Researcher: How does a small helical protein grip a site that mixes greasy side chains, charged groups and exposed backbone? That is the problem this ABM domain-containing protein from Cupriavidus poses for an 80-residue minibinder.

The target sequence is: MIKEIAQITIKPGMDKQFEHGVSQATPLFLRSHGCHGVQLFRSIEQPDQYTLVVDWETVDDHMVLFRESPEFQQWRGLVAETFAAPPHVHHESKVL

The starting binder is: MKLNPTQEKFQREAEEHAEDFREMREAMKRKLGSLENGALKAAVSQYLNATPEEQENMLYAFYLMFTVEEMIPFAKKFLQ

In silico complex, binder last:
């Protein structure tokens, strides 16, 4: 089990649109092979910054299967216009 | 270290668009001082001050959501 971590900065005034887009995208993630959860966090110190955390069984479930899927295209279509800067995406494993 | 299939695809796409990346880097240098969006300004400054290896890693983190063909026009919108 691994975490996809997407660090996203949102344009002023578009936070509700972004949050709604992620809510609409949640079933797209959850029906994807190997996906076990989706969580969205908003930075308290920098409220235009969010962290999306997606639980995958493997990195390839995210990077090969989901990334090449129609669900991935729909996900980006729901949220990409809200981005104030290029997103930063990486993977982490839980150690504790 | 063996590259995964996505890293290999990224490297091929990045090479195919090398001139676009050079042009984008020059636009970033030209625009940095006039950028008013703080998040974008910080990202551009960090990228321009990074080593070539660090720049590649930053582009790969972007690639995880956008192909190279997609990221170039997307990034150009930020620099308008």
């Amino acid at each position: 089990m691994i975490k996809e971590i997407a660090q996203i900065t949102i344009k002023p005034g578009m936070d509700k649109q972004f949050e709604h887009g992620v809510s609409q995208a949640t079933p797209l993630f959850l029906r994807s092979h190997g996906c076990h959860g989706v969580q969205l966090f908003r930075s308290i110190e920098q409220p235009d910054q969010y962290t999306l955390v997606v639980d995958w069984e493997t990195v390839d479930d995210h990077m090969v299967l989901f990334r090449e899927s129609p669900e991935f295209q729909q996900w980006r279509g729901l949220v990409a216009e809200t981005f104030a800067a290029p997103p930063h995406v990486h993977h982490e494993s839980k150690v504790l | 270290m063996k590259l995964n299939p996505t890293q290999e695809k990224f490297q091929r796409e990045a090479e195919e668009h090398a001139e676009d990346f050079r042009e984008m880097r020059e636009a970033m240098k030209r625009k940095l001082g006039s950028l008013e969006n703080g998040a974008l300004k910080a990202a551009v400054s960090q990228y321009l001050n990074a080593t070539p290896e660090e720049q590649e890693n930053m582009l790969y983190a972007f690639y995880l959501m956008f192909t190279v063909e997609e990221m170039i026009p997307f990034a150009k919108k930020f620099l308008q």

Modeller: All the structures and binding effects here come from computational prediction, not laboratory measurement.

Researcher: Sort the binder substitution Thr6Tyr into one of three bins: stronger binder, weaker binder or no change.

Modeller: A much stronger predicted binder. Thr6, in helix 1, rests against target Met63. Tyrosine keeps that contact, reaches target Val59 and hydrogen bonds to target Asp60. A ring tipped with a hydroxyl seems to suit a nonpolar patch bordered by an acid. This mutant becomes the reference, on which substitutions are made and against which they are judged.

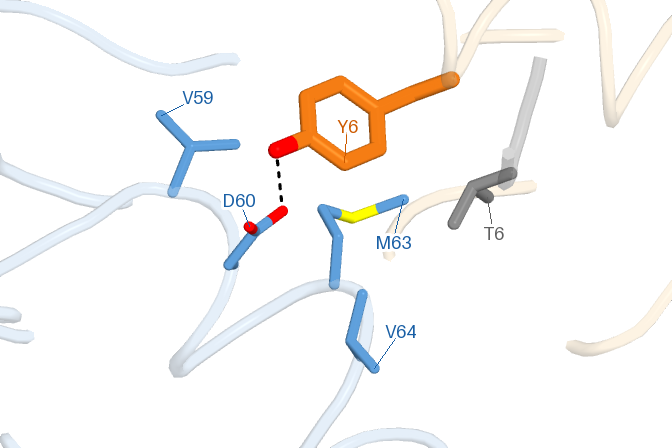
Thr6Tyr, with the old side chain gray, the new one orange, and target Val59, Asp60 and Met63 blue. Each close-up shows one of several predicted models, with close polar atoms joined by dashes; the text counts only contacts that most of the models share.

Researcher: What happens when the binder carries Asn37Ile and Leu40Phe?

Modeller: Predicted binding deteriorates sharply. In the reference, loop residue Asn37 hydrogen bonds to the backbone of target Ala84, and Leu40 in helix 2 touches target Ala85. The mutant cannot be placed reliably, so there are no new contacts to show which substitution is responsible. The reference stays.

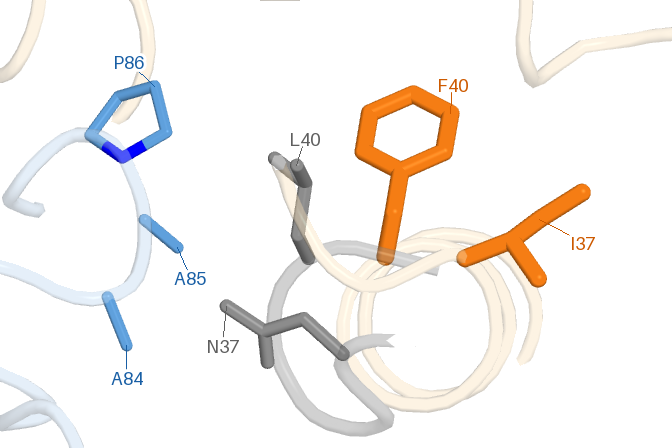
Asn37Ile and Leu40Phe laid onto the reference pose, beside target Ala84, Ala85 and Pro86.

Researcher: Does Met65Lys cost or gain us anything?

Modeller: It costs a great deal of predicted binding and is dropped. Met65, in helix 3, nestles among target Trp75, Arg76, Phe83, Pro87 and Val89. No convincing complex emerges with lysine, probably because its charge would be buried in largely nonpolar surroundings.

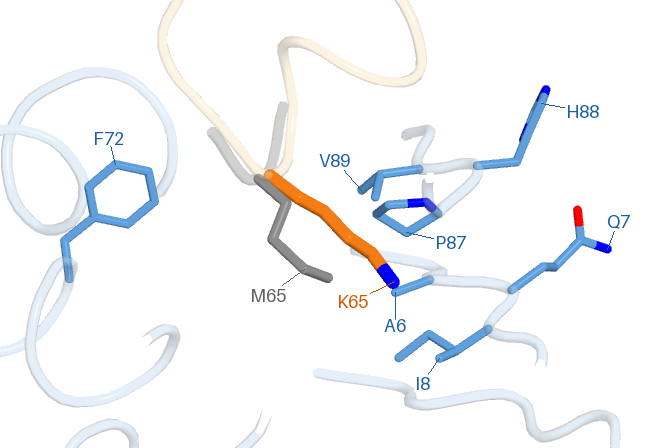
Met65Lys laid onto the reference pose, with target Phe72, Pro87 and Val89.

Researcher: Does Met24Ile with Ala43Trp represent an improvement?

Modeller: Yes, a predicted improvement, and the new reference. Ala43 in helix 2 only grazes target Ala85, whereas tryptophan lies against target Pro86, which binder Phe78 now leaves. Position 24, in helix 1, has no lasting target contact either way. Aromatic rings pack well on proline, so Trp43 is the likelier contributor, though the pair does not isolate it.

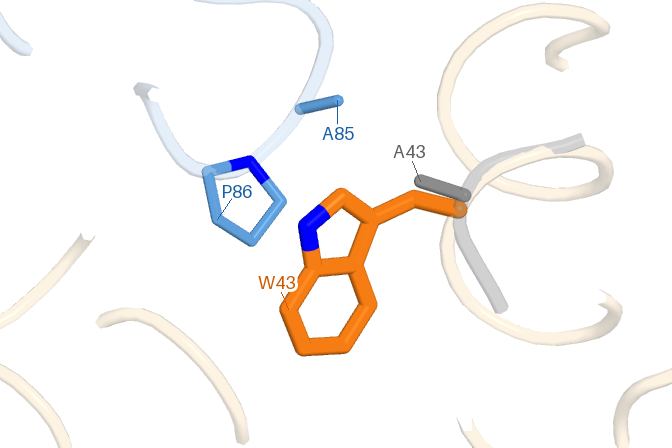
Ala43Trp beside target Ala85 and Pro86.

Researcher: Is binding worse or better with Leu40Phe and Glu56Phe?

Modeller: Better, by prediction, and both join the reference. Leu40 now only skims target residues 84 to 86. Phe40 packs against target Pro86 and forms a backbone-to-backbone hydrogen bond with target Ala84, while binder Asn37 loses its bond there. Position 56 in helix 3 makes no stable contact before or after, but the credit cannot be divided. Since Phe40 is acceptable here, suspicion for the earlier setback shifts toward Asn37Ile, although the background differs.

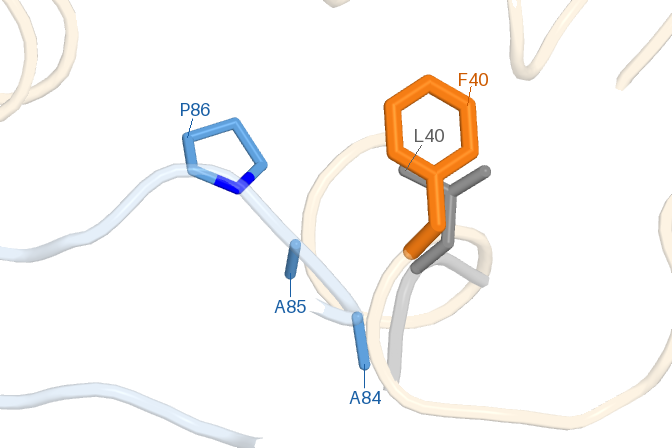
Leu40Phe with target Ala84, Ala85 and Pro86.

Researcher: Which bin takes Tyr63Arg with Phe74Ile: stronger, weaker or unchanged?

Modeller: Weaker in the prediction, so neither is kept. Tyr63 in helix 3 leans on target Met63 and Arg67. Arginine retains the backbone hydrogen bond to target Arg67 but loses the packing and brings like charges together. In helix 4, isoleucine gives up Phe74's contacts with target Phe83, Ala85 and Pro86. Either change could account for the decline.

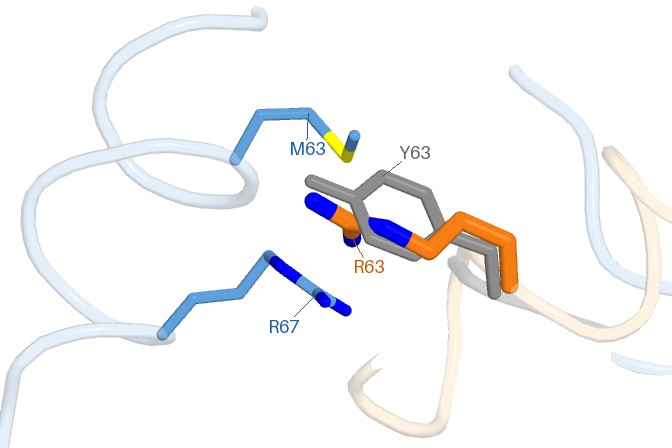
Tyr63Arg beside target Met63 and Arg67.

Researcher: What becomes of binding with Ala61Leu and Tyr63Glu?

Modeller: It is expected to fall steeply, and the reference stands. Ala61 in helix 3 touches target His88 and pairs its backbone with that of target Val89. Glutamate might seem a natural partner for target Arg67, but it removes the binder's Tyr63 ring. With no trustworthy arrangement for this mutant, the cause remains open.

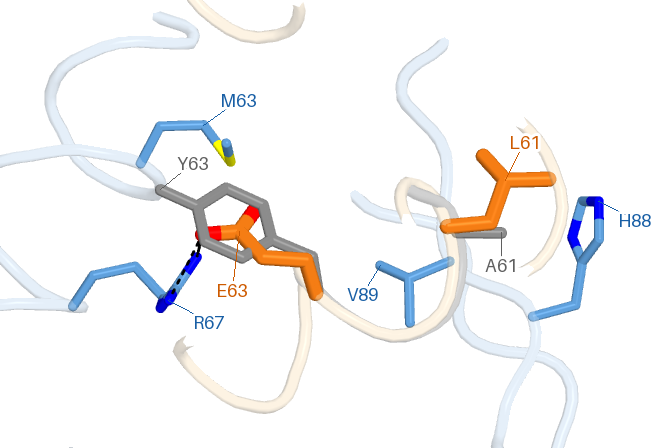
Ala61Leu and Tyr63Glu with target Met63, Arg67, His88 and Val89.

Researcher: Is there any cost or gain from Trp43Phe?

Modeller: Neither; predicted binding roughly holds. Phenylalanine still covers target Pro86, suggesting that the smaller ring is enough. The hydrogen bond to target Ala84 passes from binder Phe40 back to Asn37. The reference keeps Trp43.

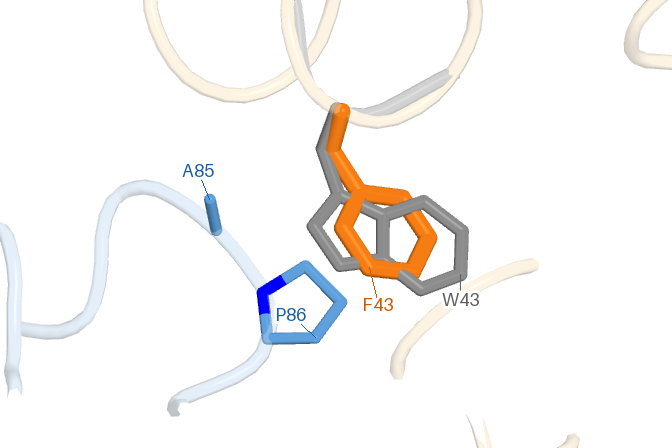
Trp43Phe beside target Ala85 and Pro86.

Researcher: Is the mutant with Ala75Leu and Phe78Met an improvement?

Modeller: No, computed binding is about the same, and the pair is set aside. Both lie in helix 4. Leu75 just brushes target Pro86, where alanine had no persistent contact. Met78 keeps Phe78's contact with target Ala84 but not with target Lys11. These positions appear to allow some latitude.

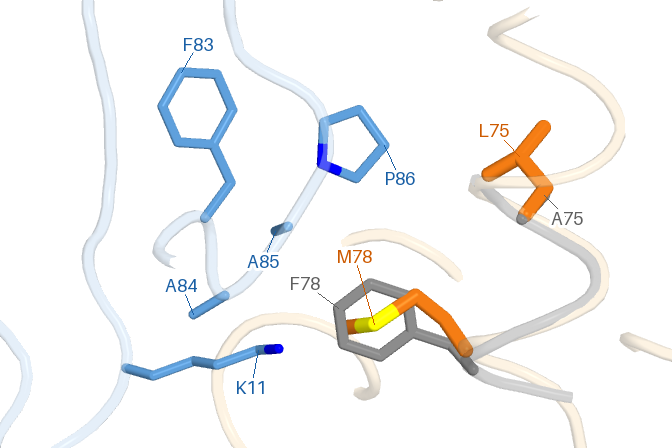
Ala75Leu and Phe78Met with target Lys11, Ala84 and Pro86.

Researcher: Worse or better with Leu64Val?

Modeller: Neither; the prediction is essentially unchanged. Leu64 in helix 3 contacts target Met63, Val89, His90 and His91. Valine keeps Met63 and Val89, and its backbone hydrogen bond goes to target Arg67 instead of His62. The retained hydrophobic contacts may be the ones that matter. Leu64 stays.

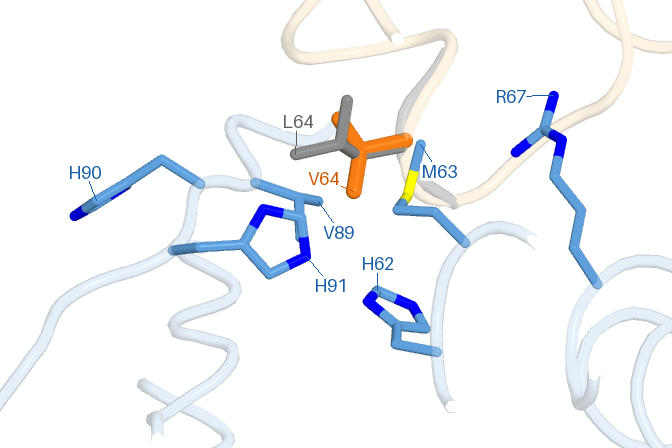
Leu64Val among target Met63, Arg67, Val89, His90 and His91.

Researcher: Sort Ala61Pro with Phe66Ser: stronger, weaker or no change?

Modeller: Far weaker as modelled, with no dependable placement, so both are discarded. Proline lacks an amide hydrogen and strains helices, which could upset Ala61's backbone pairing with target Val89. Serine removes the Phe66 ring, which reaches from a binder loop to target Arg76, Ala80, Phe83 and Pro87. Their effects cannot be separated.

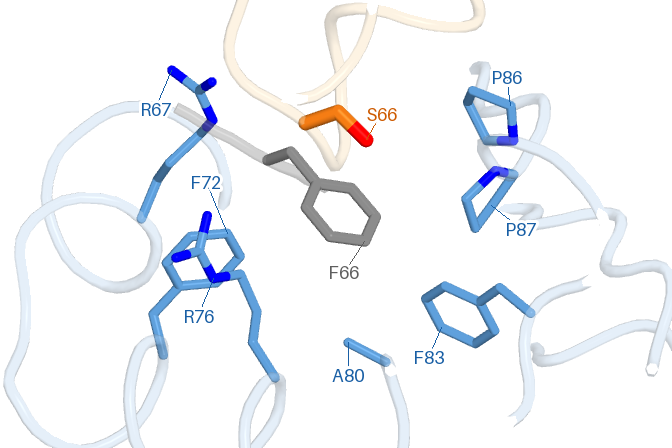
Phe66Ser with target Arg76, Ala80, Phe83 and Pro87.

Researcher: What happens with Arg25Lys and Phe78His?

Modeller: Predicted binding stays about level, and the reference is unchanged. Position 25 in helix 1 has no settled contact with the target in either form. His78 trades packing on target Lys11 and Ala84 for a hydrogen bond to the backbone of target Phe83, again suggesting that phenylalanine is replaceable here.

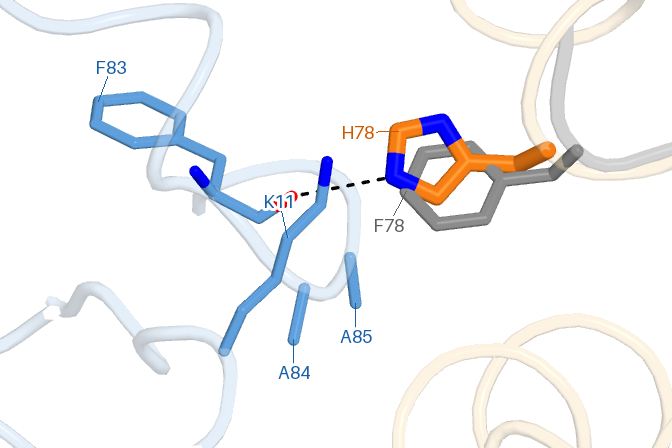
Phe78His beside target Lys11, Phe83 and Ala84.

Researcher: Do Tyr63Thr and Phe78Ile cost or gain us anything?

Modeller: They cost predicted binding and are left out. Thr63 keeps the backbone bond to target Arg67 but loses tyrosine's packing on target Met63 and Arg67. Ile78 lets go of target Lys11 and Ala84. Every replacement of binder Tyr63 so far accompanies a decline, which hints that its ring matters, though each comes with another substitution.

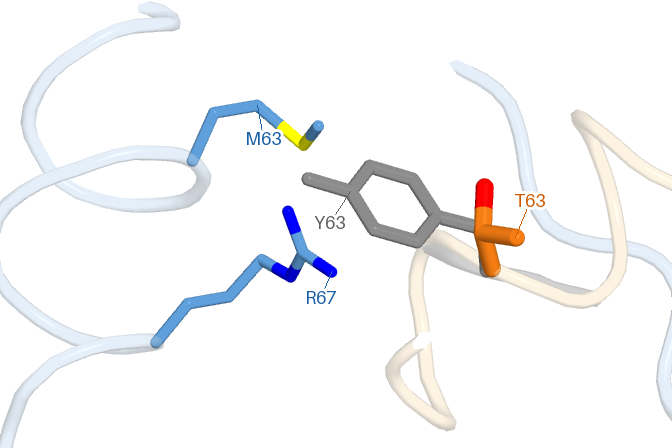
Tyr63Thr beside target Met63 and Arg67.

Researcher: Does Ala61Trp with Phe62Lys improve on the reference?

Modeller: No, it is a large predicted regression and is not retained. Trp61 preserves alanine's contacts with target His88 and Val89. Next to it in helix 3, Lys62 still lies on target Pro86 and Pro87 and adds hydrogen bonds to their backbone, so the local contacts do not explain the result. Elsewhere, binder Ala39, Phe40 and Trp43 lose contacts with target Ala84 or Pro86, suggesting that the pair unsettles helix 2.

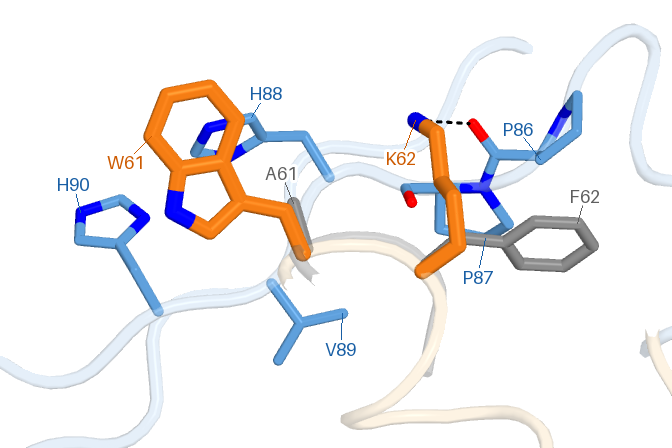
Ala61Trp and Phe62Lys with target Pro86, Pro87, His88 and Val89.

Researcher: Is binding worse or better with Leu64Tyr and Phe74Ile?

Modeller: Much worse, according to the prediction, so the reference remains. Of Leu64's partners, tyrosine keeps only target Val89, and Ile74 again loses target Phe83, Ala85 and Pro86. The binder shifts, bringing its Lys9 near the like charge of target Arg67. Tyrosine may be too bulky where valine fits, but Phe74Ile could share the blame.

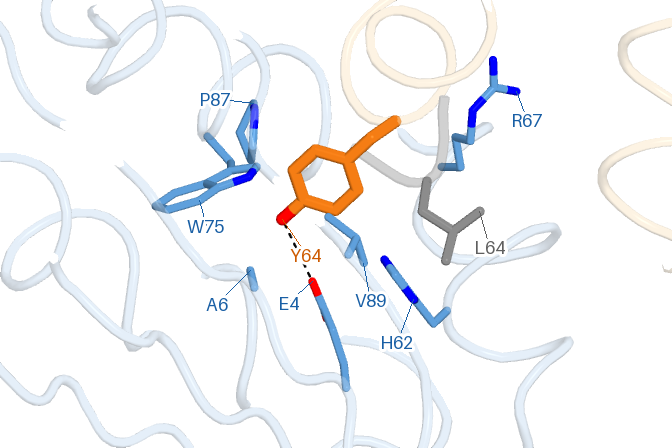
Leu64Tyr among target His62, Arg67, Trp75 and Val89.

Researcher: Where does Ala61Leu with Met65Gln belong: stronger, weaker or unchanged?

Modeller: With the weaker predicted binders, and it goes no further. Leu61 keeps alanine's contacts and adds packing on target Val89. Gln65 still touches target Trp75 and Val89 and hydrogen bonds to target Glu4 and Trp75, but loses target Phe83 and Pro87. Together with the lysine result, this suggests that position 65 prefers a nonpolar side chain, though Leu61 may contribute.

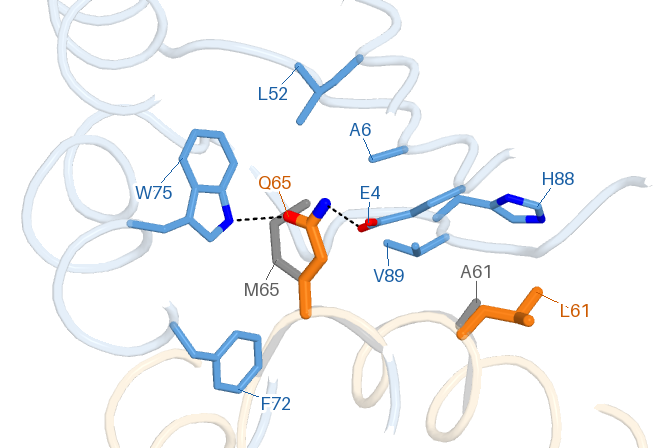
Ala61Leu and Met65Gln with target Glu4, Trp75, His88 and Val89.

Researcher: How does binding respond to Phe40Glu and Glu70Trp?

Modeller: It is predicted to deteriorate greatly, and neither is adopted. Glu40 loses the packing on target Pro86 and the backbone bond to target Ala84, leaving only glancing contact. In helix 4, Trp70 still touches target Arg76 but cannot form Glu70's salt bridge. Putting charge by a nonpolar patch and removing it beside an arginine could both hurt.

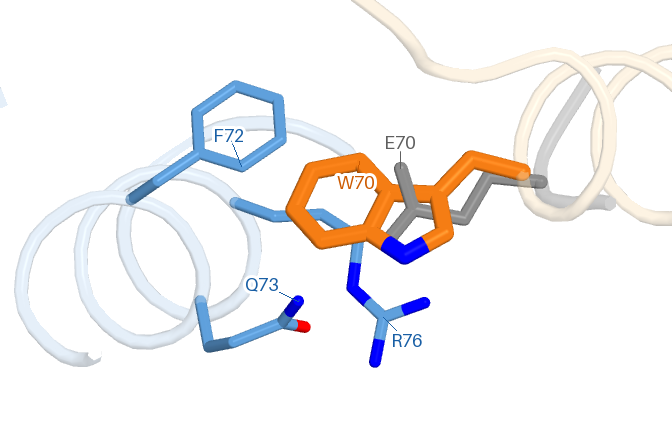
Glu70Trp beside target Phe72, Gln73 and Arg76.

Researcher: Any cost or gain with Phe66Pro and Thr67Ile?

Modeller: A heavy cost in computed binding, with no credible complex, so the reference holds. In this binder loop, Thr67 hardly meets the target, whereas Phe66 packs broadly and hydrogen bonds through its backbone to target Arg67. Proline removes the ring and constrains the backbone, making it the likelier cause, though an unproven one.

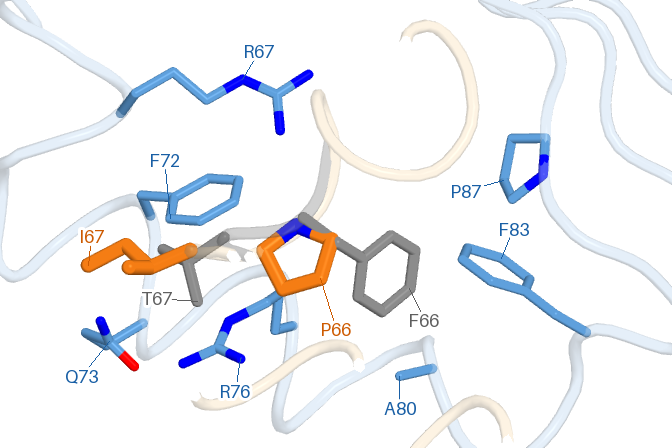
Phe66Pro and Thr67Ile with target Arg67, Phe72, Arg76 and Phe83.

Researcher: Which design ranks highest overall?

Modeller: The one carrying Thr6Tyr, Met24Ile, Leu40Phe, Ala43Trp and Glu56Phe. It is predicted to bind far better than the start, with a confidently modelled interface.

Its sequence is: MKLNPYQEKFQREAEEHAEDFREIREAMKRKLGSLENGAFKAWVSQYLNATPEEQFNMLYAFYLMFTVEEMIPFAKKFLQ

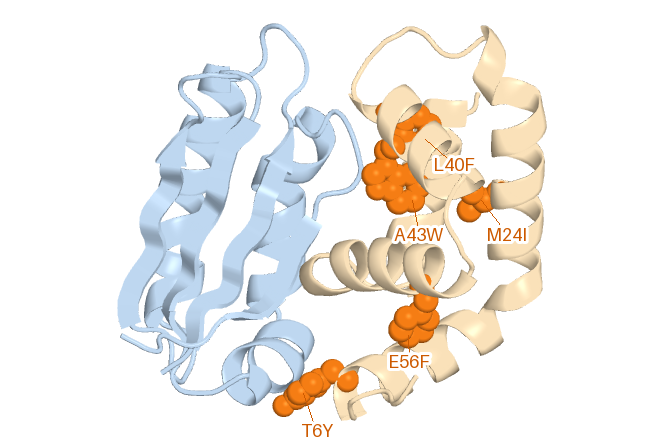
The whole final complex, with the target pale blue, the binder pale orange and side chains that differ from the start as orange spheres.

Researcher: What does this target want from a binder?

Modeller: The predictions favor a broad hydrophobic face with a few well-placed polar partners. Single substitutions give the clearest evidence: tyrosine at binder position 6, spanning target Val59, Asp60 and Met63, and methionine at 65, among target Trp75, Phe83, Pro87 and Val89. Position 43 accepts tryptophan or phenylalanine against target Pro86, and 64 accepts leucine or valine.

Paired substitutions point less firmly to aromatic rings at binder positions 40, 62, 66 and 74, around the target loop from Phe83 to Pro87. They also favor binder Tyr63 against target Met63 and Arg67, Ala61 paired with the backbone of target Val89, and Glu70 opposite target Arg76. Binder positions 25, 75 and 78 tolerate some variation.

The predictions argue against lysine at binder position 65 and, more tentatively, against glutamine there, charge at 40 or 62, proline at 61 or 66, isoleucine at 37 and a bulky ring at 64. At the core of this interface, they favor keeping nonpolar packing over trading it for extra hydrogen bonds.